# Editing a minibinder against an HTH MarR-type domain protein

The target is a bacterial HTH MarR-type domain-containing protein.

Target sequence: MKLEDLITRFSSTTKNQRKAIFSTLFIAGNKLQTLFDNHIPEVSLKQFMLLSVIRQSKEPLTFTQLGNLLGCSRQNIKKIADVLAKKGFINIKQSPNDTRAMCICPTEKANDYFQKDFSEHQAELEYLFEVYTDEEIEMLFVLLSKLYAGIENLEKKIDSGKRRLKSNESNRNL

Starting binder: MKRRFRRLFRRFLRFLARRLRRNNDRRTRRIARRGAGAFLIAMQFAGFDPDDPDDEEIQREFRDFSRRYL

Computed backbone of the complex, before any changes:
């Protein structure tokens, strides 16, 4: 059974749609990462994401700051950054604000890559979105942006559940 | 593509700012940082050049948001 067939079957009710959306975020994400890594020769998707944040922020960022922006550990950032540094895309140097911290800035090679080489790959990315109208793209963007609020709400509900369980345990001892 | 991206970007930043004005706790800021990171990646995919003056307005808007809220 193809992924499209599964989505169609689950789209018949809102409850099933929520389950399918939750699962699709992970499955589609993994497939897109594999496709990127196999097709783009200069960088992996994770390397591209880190390099993009570094370049677009226009200021040196520490491993901790990058971990906050990308949602991964400082150790994971360091591993990716070491590869990008060996490829000549970034420089790792002492932070101007904290000499015990390292920070990252892009090289001229990185600027040349995005200006020259990546534009061809950017055009290829548009094939992914050819199945959508412009109106559907805008709606998808807005709805996915709301997911950050959904994650916040989920975390709050989980934390509130933990506090309620603690309170119930205390009351049992009274 | 860039004109549409700017409109959606401003909408996204206003969404994040609205949430942070209502609740600026540690969790809300952490999630906003994730959104900002995803958006910096999206700017790169959209072909924004941080050194191009034609792209400066949206870069300034992001820096102002980041300084104020992040």
């Amino acid at each position: 059974m193809k992924l499209e067939d599964l989505i169609t079957r689950f789209s018949s009710t809102t409850k099933n749609q929520r389950k399918a959306i939750f699962s699709t975020l992970f499955i589609a994400g993994n497939k897109l990462q594999t496709l990127f890594d196999n097709h783009i020769p200069e960088v992996s998707l994770k390397q591209f994401m880190l390099l993009s944040v570094i370049r677009q922020s226009k200021e040196p960022l520490t491993f901790t700051q990058l971990g906050n922006l990308l949602g991964c550990s400082r150790q994971n950032i360091k591993k990716i950054a070491d590869v990008l540094a060996k490829k000549g895309f970034i420089n790792i140097k002492q932070s101007p604000n904290d000499t015990r911290a390292m920070c990252i800035c892009p090289t001229e090679k990185a600027n040349d890559y995005f200006q020259k080489d990546f534009s061809e790959h950017q055009a290829e990315l548009e094939y992914l979105f050819e199945v959508y109208t412009d109106e559907e793209i805008e709606m998808l963007f807005v709805l996915l942006s709301k997911l950050y609020a959904g994650i916040e709400n989920l975390e709050k509900k989980i934390d509130s559940g933990k506090r309620r369980l603690k309170s119930n345990e205390s009351n049992r001892n009274l | 593509m860039k004109r549409r991206f700017r409109r959606l970007f401003r909408r996204f930043l206003r969404f994040l700012a609205r949430r942070l004005r209502r609740n600026n706790d540690r969790r809300t800021r952490r999630i906003a940082r994730r959104g900002a990171g995803a958006f910096l990646i999206a700017m790169q995919f959209a072909g924004f050049d941080p050194d191009d003056p034609d792209d400066e307005e949206i870069q300034r808007e992001f820096r102002d948001f980041s300084r104020r809220y992040l």

Every structure and binding change here is a computed prediction, not a measurement.

## Step 1: I31A and R63P

Binder I31, in helix 2, rests against target Y148, I151 and E152, while R63, in helix 3, grazes target K58. The predicted binding outcome, compared with the start, is a large loss. No reliable bound pose emerges. Alanine removes hydrophobic bulk and proline can break a helix, so either could be responsible.

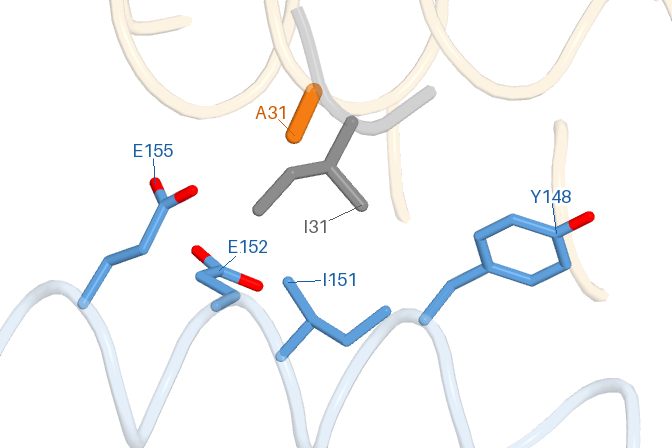
I31A, overlaid on the earlier pose, near target Y148, I151 and E152, with the old side chain gray, the new one orange and target residues blue. Throughout, dashed lines are the polar contacts of just the one model drawn; some don't hold up in repeat predictions, and the text doesn't count them.

## Step 2: R27K and M43E

In helix 2, binder R27 lies along target E155 and K156 and forms salt bridges with E155 and D159. Binder M43 touches target Q56. So here's the deal: this variant is predicted to bind far worse. Its placement is uncertain, though putting a charge into the contact with Q56 may be costly.

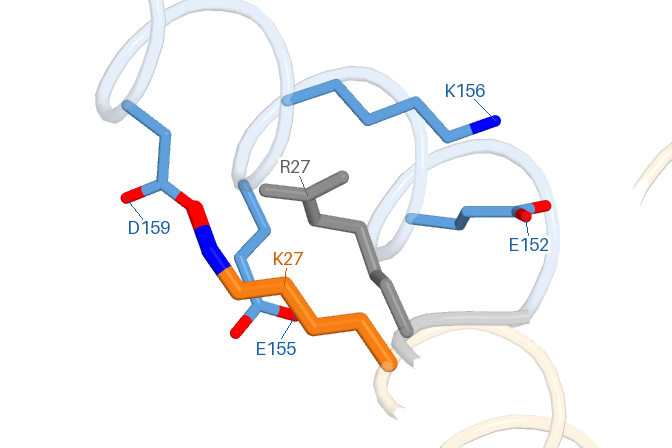
R27K beside target E155, K156 and D159.

## Step 3: R27Y and Q59H

Binder R27 again gives up its salt bridges, and Q59, in helix 3, starts out hydrogen-bonded to target Q56. With these edits, predicted affinity rises, making this the best design so far.

Y27 lies across target E155, K156 and D159 and hydrogen-bonds to D159. H59 keeps the Q56 bond and adds packing against target Q56 and K58. Binder D25 and R26 also gain salt bridges to target K156 and D159, respectively. Both rings plausibly help by combining a broad face with a polar group.

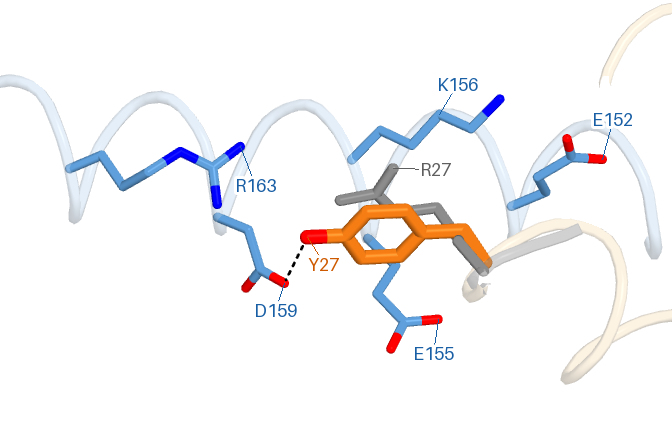
R27Y beside target E155, K156, D159 and R163.

## Step 4: M1E and M43L

Binder M1 has no lasting contact, and M43 leans on target Q56. Against the best design so far, the predicted result is a wash, so neither edit is kept. E1 remains unengaged and L43 still meets Q56, suggesting that another hydrophobic side chain can stand in for methionine.

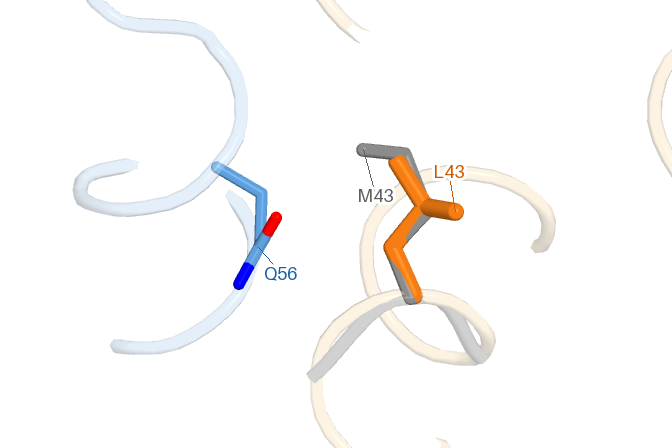
M43L next to target Q56.

## Step 5: T28Y and F39Y

In helix 2, binder T28 hydrogen-bonds to target E152, and F39 sits against target F141. This variant is expected to bind much worse. There is no dependable pose to inspect. Tyrosine may be too large for position 28, or its hydroxyl may be unwelcome beside the nonpolar F141.

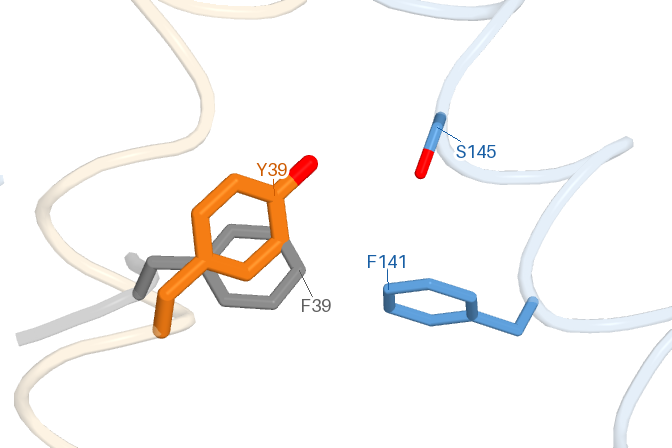
F39Y near target F141 and S145.

## Step 6: R11I and G37Y

Binder R11, in helix 1, forms a salt bridge with target E138, and G37, in helix 2, just brushes target V53 and L69. With these edits, modelled affinity falls.

I11 makes no stable contact. Y37 presses on V53 and L69, but neighboring contacts shift and binder R26 loses target D159. The added packing apparently cannot offset the lost charge pairs or possible crowding.

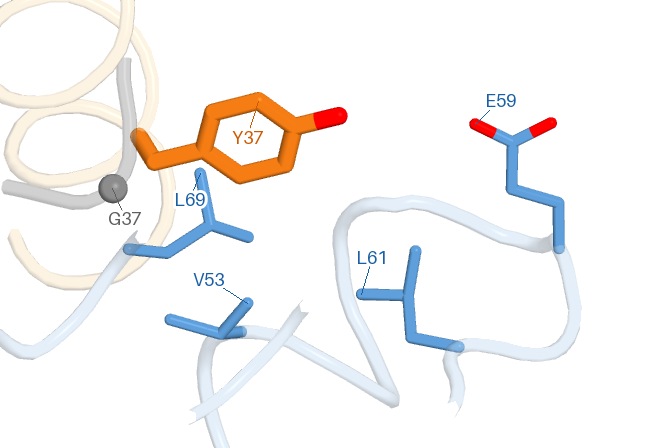
G37Y near target V53 and L69.

## Step 7: F12T and R34Y

Binder F12, in helix 1, nestles against target F141, S145 and Y148. R34, in helix 2, touches target G71 and hydrogen-bonds to the N68 backbone. The computed outcome is a loss of binding.

Y34 reaches target G71 and Y148, but T12 only skims F141. Removing the ring from that largely aromatic patch is the likelier cause, though the edits aren't tested separately.

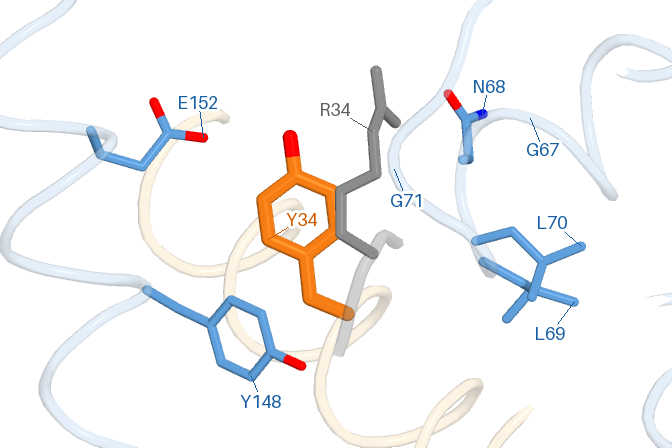
R34Y among target N68, G71 and Y148.

## Step 8: F15I and R33A

Binder F15, in helix 1, contacts target S145, and R33, in helix 2, contacts target N68. The upshot is a variant predicted to bind worse.

A33 still touches N68, but I15 loses steady contact, and binder R34 loses its bond to the N68 backbone. Isoleucine may simply lack phenylalanine's reach.

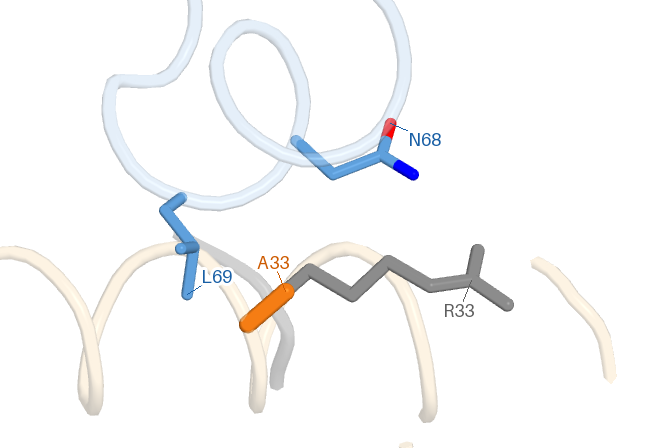
R33A beside target N68 and L69.

## Step 9: Y27F and P50G

Binder Y27 hydrogen-bonds to target D159. P50, in the loop after helix 2, rests on target R55 and K58 and bonds to K58 through its backbone. With this pair, expected affinity drops.

F27 keeps its packing but loses the hydrogen bond, and G50 hardly reaches K58. Both the missing hydroxyl and a floppier loop could contribute.

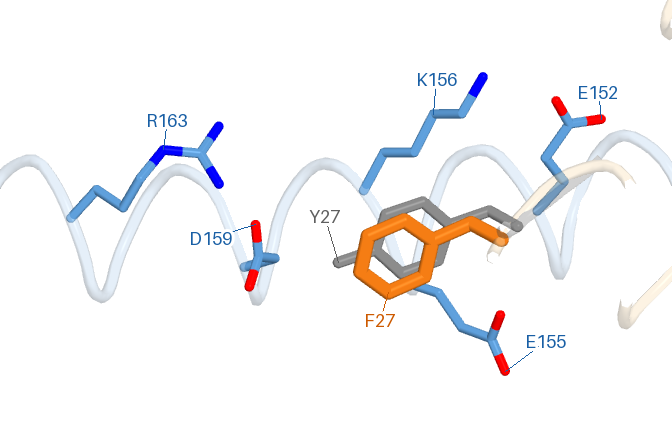
Y27F beside target E155, K156 and D159.

## Step 10: I31F and Q44T

Binder I31 touches target Y148, I151 and E152. Q44, late in helix 2, fits among target F48, S52 and F114 and hydrogen-bonds to R55 and Q56. Relative to the best design so far, the prediction is a loss.

F31 trades target I151 for A149, while T44 bonds to target S52 and Q56 but no longer to R55. Threonine may be too short, or the ring may fit less snugly than isoleucine.

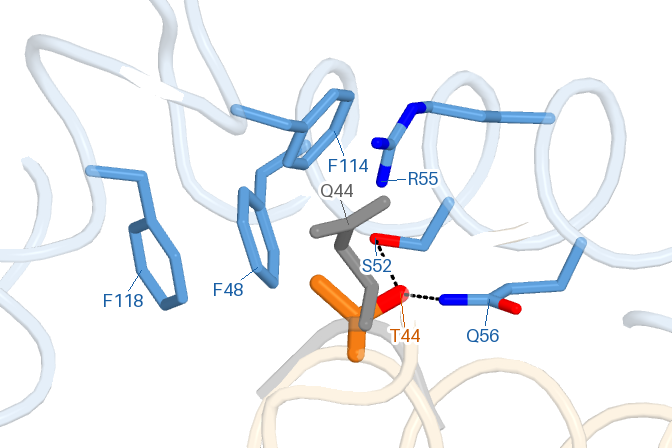
Q44T among target F48, S52, R55, Q56 and F114.

## Step 11: L40H and Q44I

Binder L40, in helix 2, sits against target V53, Q56 and S57, and Q44 bonds to target R55 and Q56. Here's how it goes: predicted binding is far worse. The complex can't be placed with confidence. Histidine brings polarity next to V53, and isoleucine cannot make side-chain hydrogen bonds, so both are plausible causes.

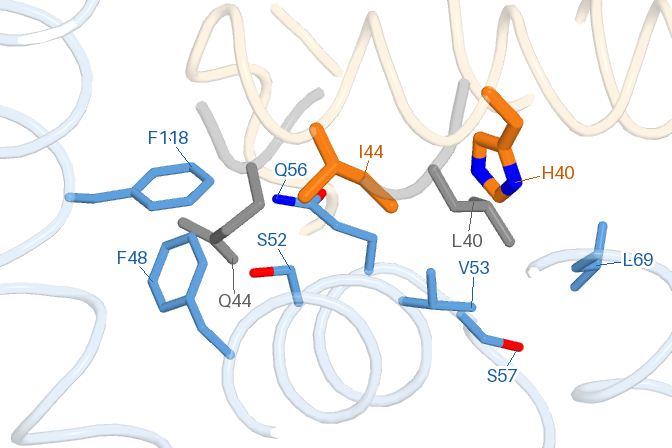
Q44I and L40H near target F48, S52, V53 and Q56.

## Step 12: I31A and R33F

Binder I31 occupies the patch formed by target Y148, I151 and E152, and R33 meets target N68. With these edits, computed affinity falls.

A31 loses I151, F33 adds target L69, and binder R34 loses its bond to N68. Alanine probably underfills the patch. The loss is milder than in step 1, hinting that R63P does harm there or that F33 partly compensates here.

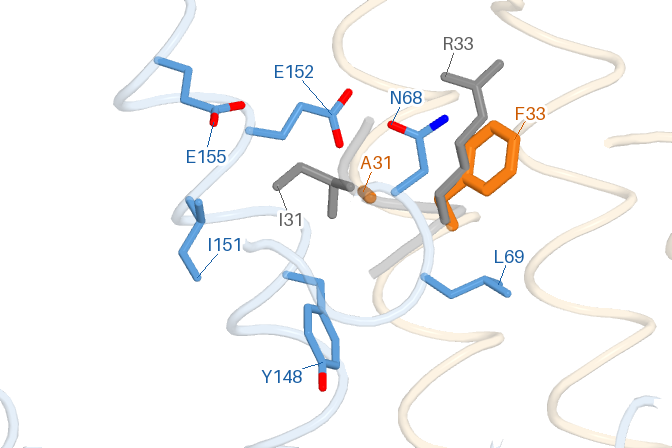
I31A and R33F with target N68, L69, Y148 and I151.

## Step 13: L40Y and D49Y

Binder L40 contacts target V53, Q56 and S57. Loop residue D49 forms a salt bridge with target R55 and a hydrogen bond with Q115. The modelled outcome is a large loss.

Y40 keeps the same neighbors. Y49 lies against target R55, F114 and Q115 and bonds to the F114 backbone, but the salt bridge is gone. That charge pair, or leucine's fit, may matter more than added surface.

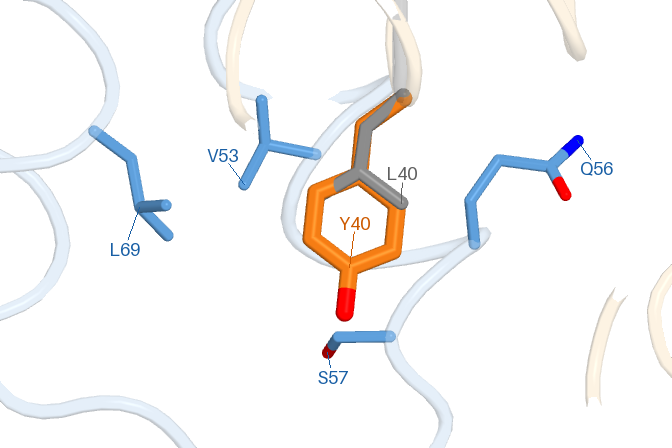
L40Y against target V53, Q56 and S57.

## Step 14: R30E and A36E

In helix 2, binder R30 pairs with target E155, and A36 lightly touches target L69. The short version is that this variant is predicted to bind far worse.

E30 sits near the like-charged target E152, and E36 presses on nonpolar L69. Binder D25 and R26 lose their bridges to target K156 and D159. Repulsion from this acidic stretch is a likely contributor.

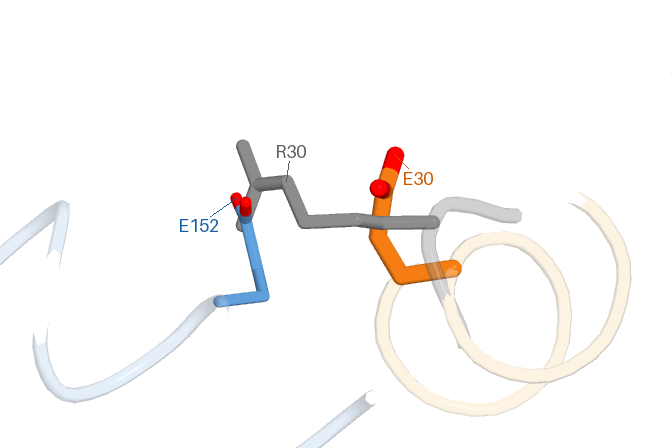
R30E near target E152, with the old binder overlaid on the new pose.

## Step 15: R34L and F62Y

Binder R34 touches target G71 and bonds to the N68 backbone, while F62, in helix 3, has no consistent partner. With these edits, predicted affinity rises, and this becomes the best design so far.

L34 exchanges those contacts for target Y148, and Y62 reaches target S57. Leucine against an aromatic ring and a new foothold for helix 3 could each help. Y34 also reaches Y148 in step 7, so that contact alone guarantees nothing.

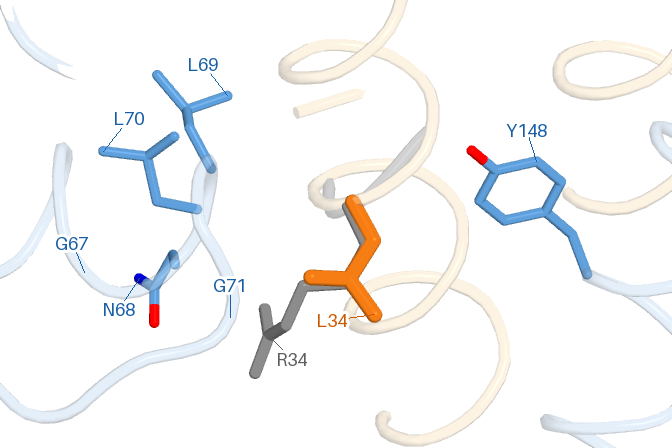
R34L among target N68, G71 and Y148.

## Step 16: G35A and F48W

Binder G35, in helix 2, grazes target Y148, and the binder's own F48, in the loop, bonds through its backbone to target Q56. Against the best design so far, the expected outcome is a loss.

A35 now presses on Y148 and W48 keeps the bond, but binder R19 and R30 lose packing with target A149 and E155. Even a methyl group may nudge the helices apart, though tryptophan could share the blame.

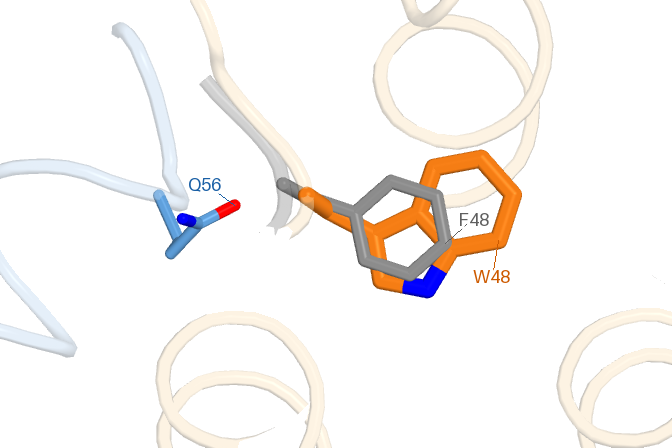
F48W next to target Q56.

## Step 17: A36L and M43F

Binder A36 skims target L69, and M43 rests on target Q56. So here's the deal with this variant: it is predicted to bind better, and both edits are kept.

L36 still only grazes L69, F43 still meets Q56, and binder P50 gains contact with Q56. These small changes don't clearly explain the gain.

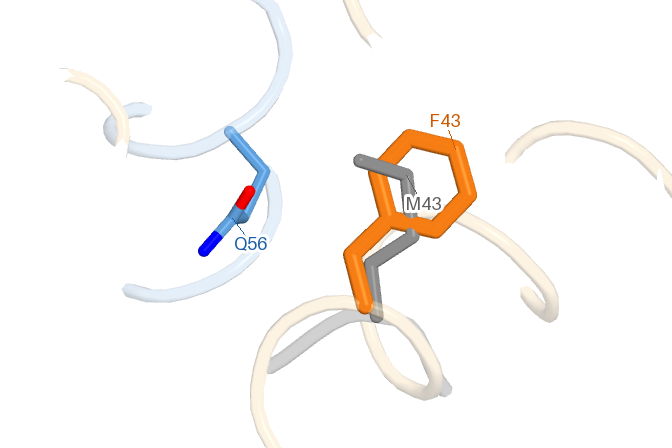
M43F next to target Q56.

## The resulting design and what the target wants

The overall best design carries R27Y, R34L, A36L, M43F, Q59H and F62Y. It has a confidently modelled interface and is predicted to bind far better than the start.

Final binder: MKRRFRRLFRRFLRFLARRLRRNNDRYTRRIARLGLGAFLIAFQFAGFDPDDPDDEEIHREYRDFSRRYL

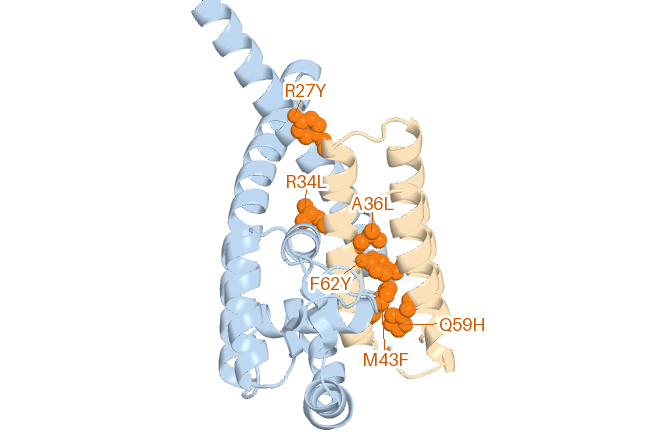
The final complex, with the target pale blue, the binder pale orange and side chains that differ from the start as orange spheres.

Because the edits come in pairs, single-position preferences are inferences. Along target F141 to I151, the predictions favor hydrophobic binder residues: F12, F15, I31, L34 and F39. Beside the acidic target E152, E155 and D159, they favor positive R26 and R30 and hydrogen-bonding Y27 and T28.

Around target V53 to K58, they favor a binder with leucine at 40, a hydrophobic residue at 43, glutamine at 44 and an intact D49 and P50 loop, backed by H59 and Y62.

They argue against acidic residues at binder 30, 36 or 43, shrinking F12 or I31, enlarging G35 or G37, proline within helix 3, and giving up the R11 or D49 salt bridges.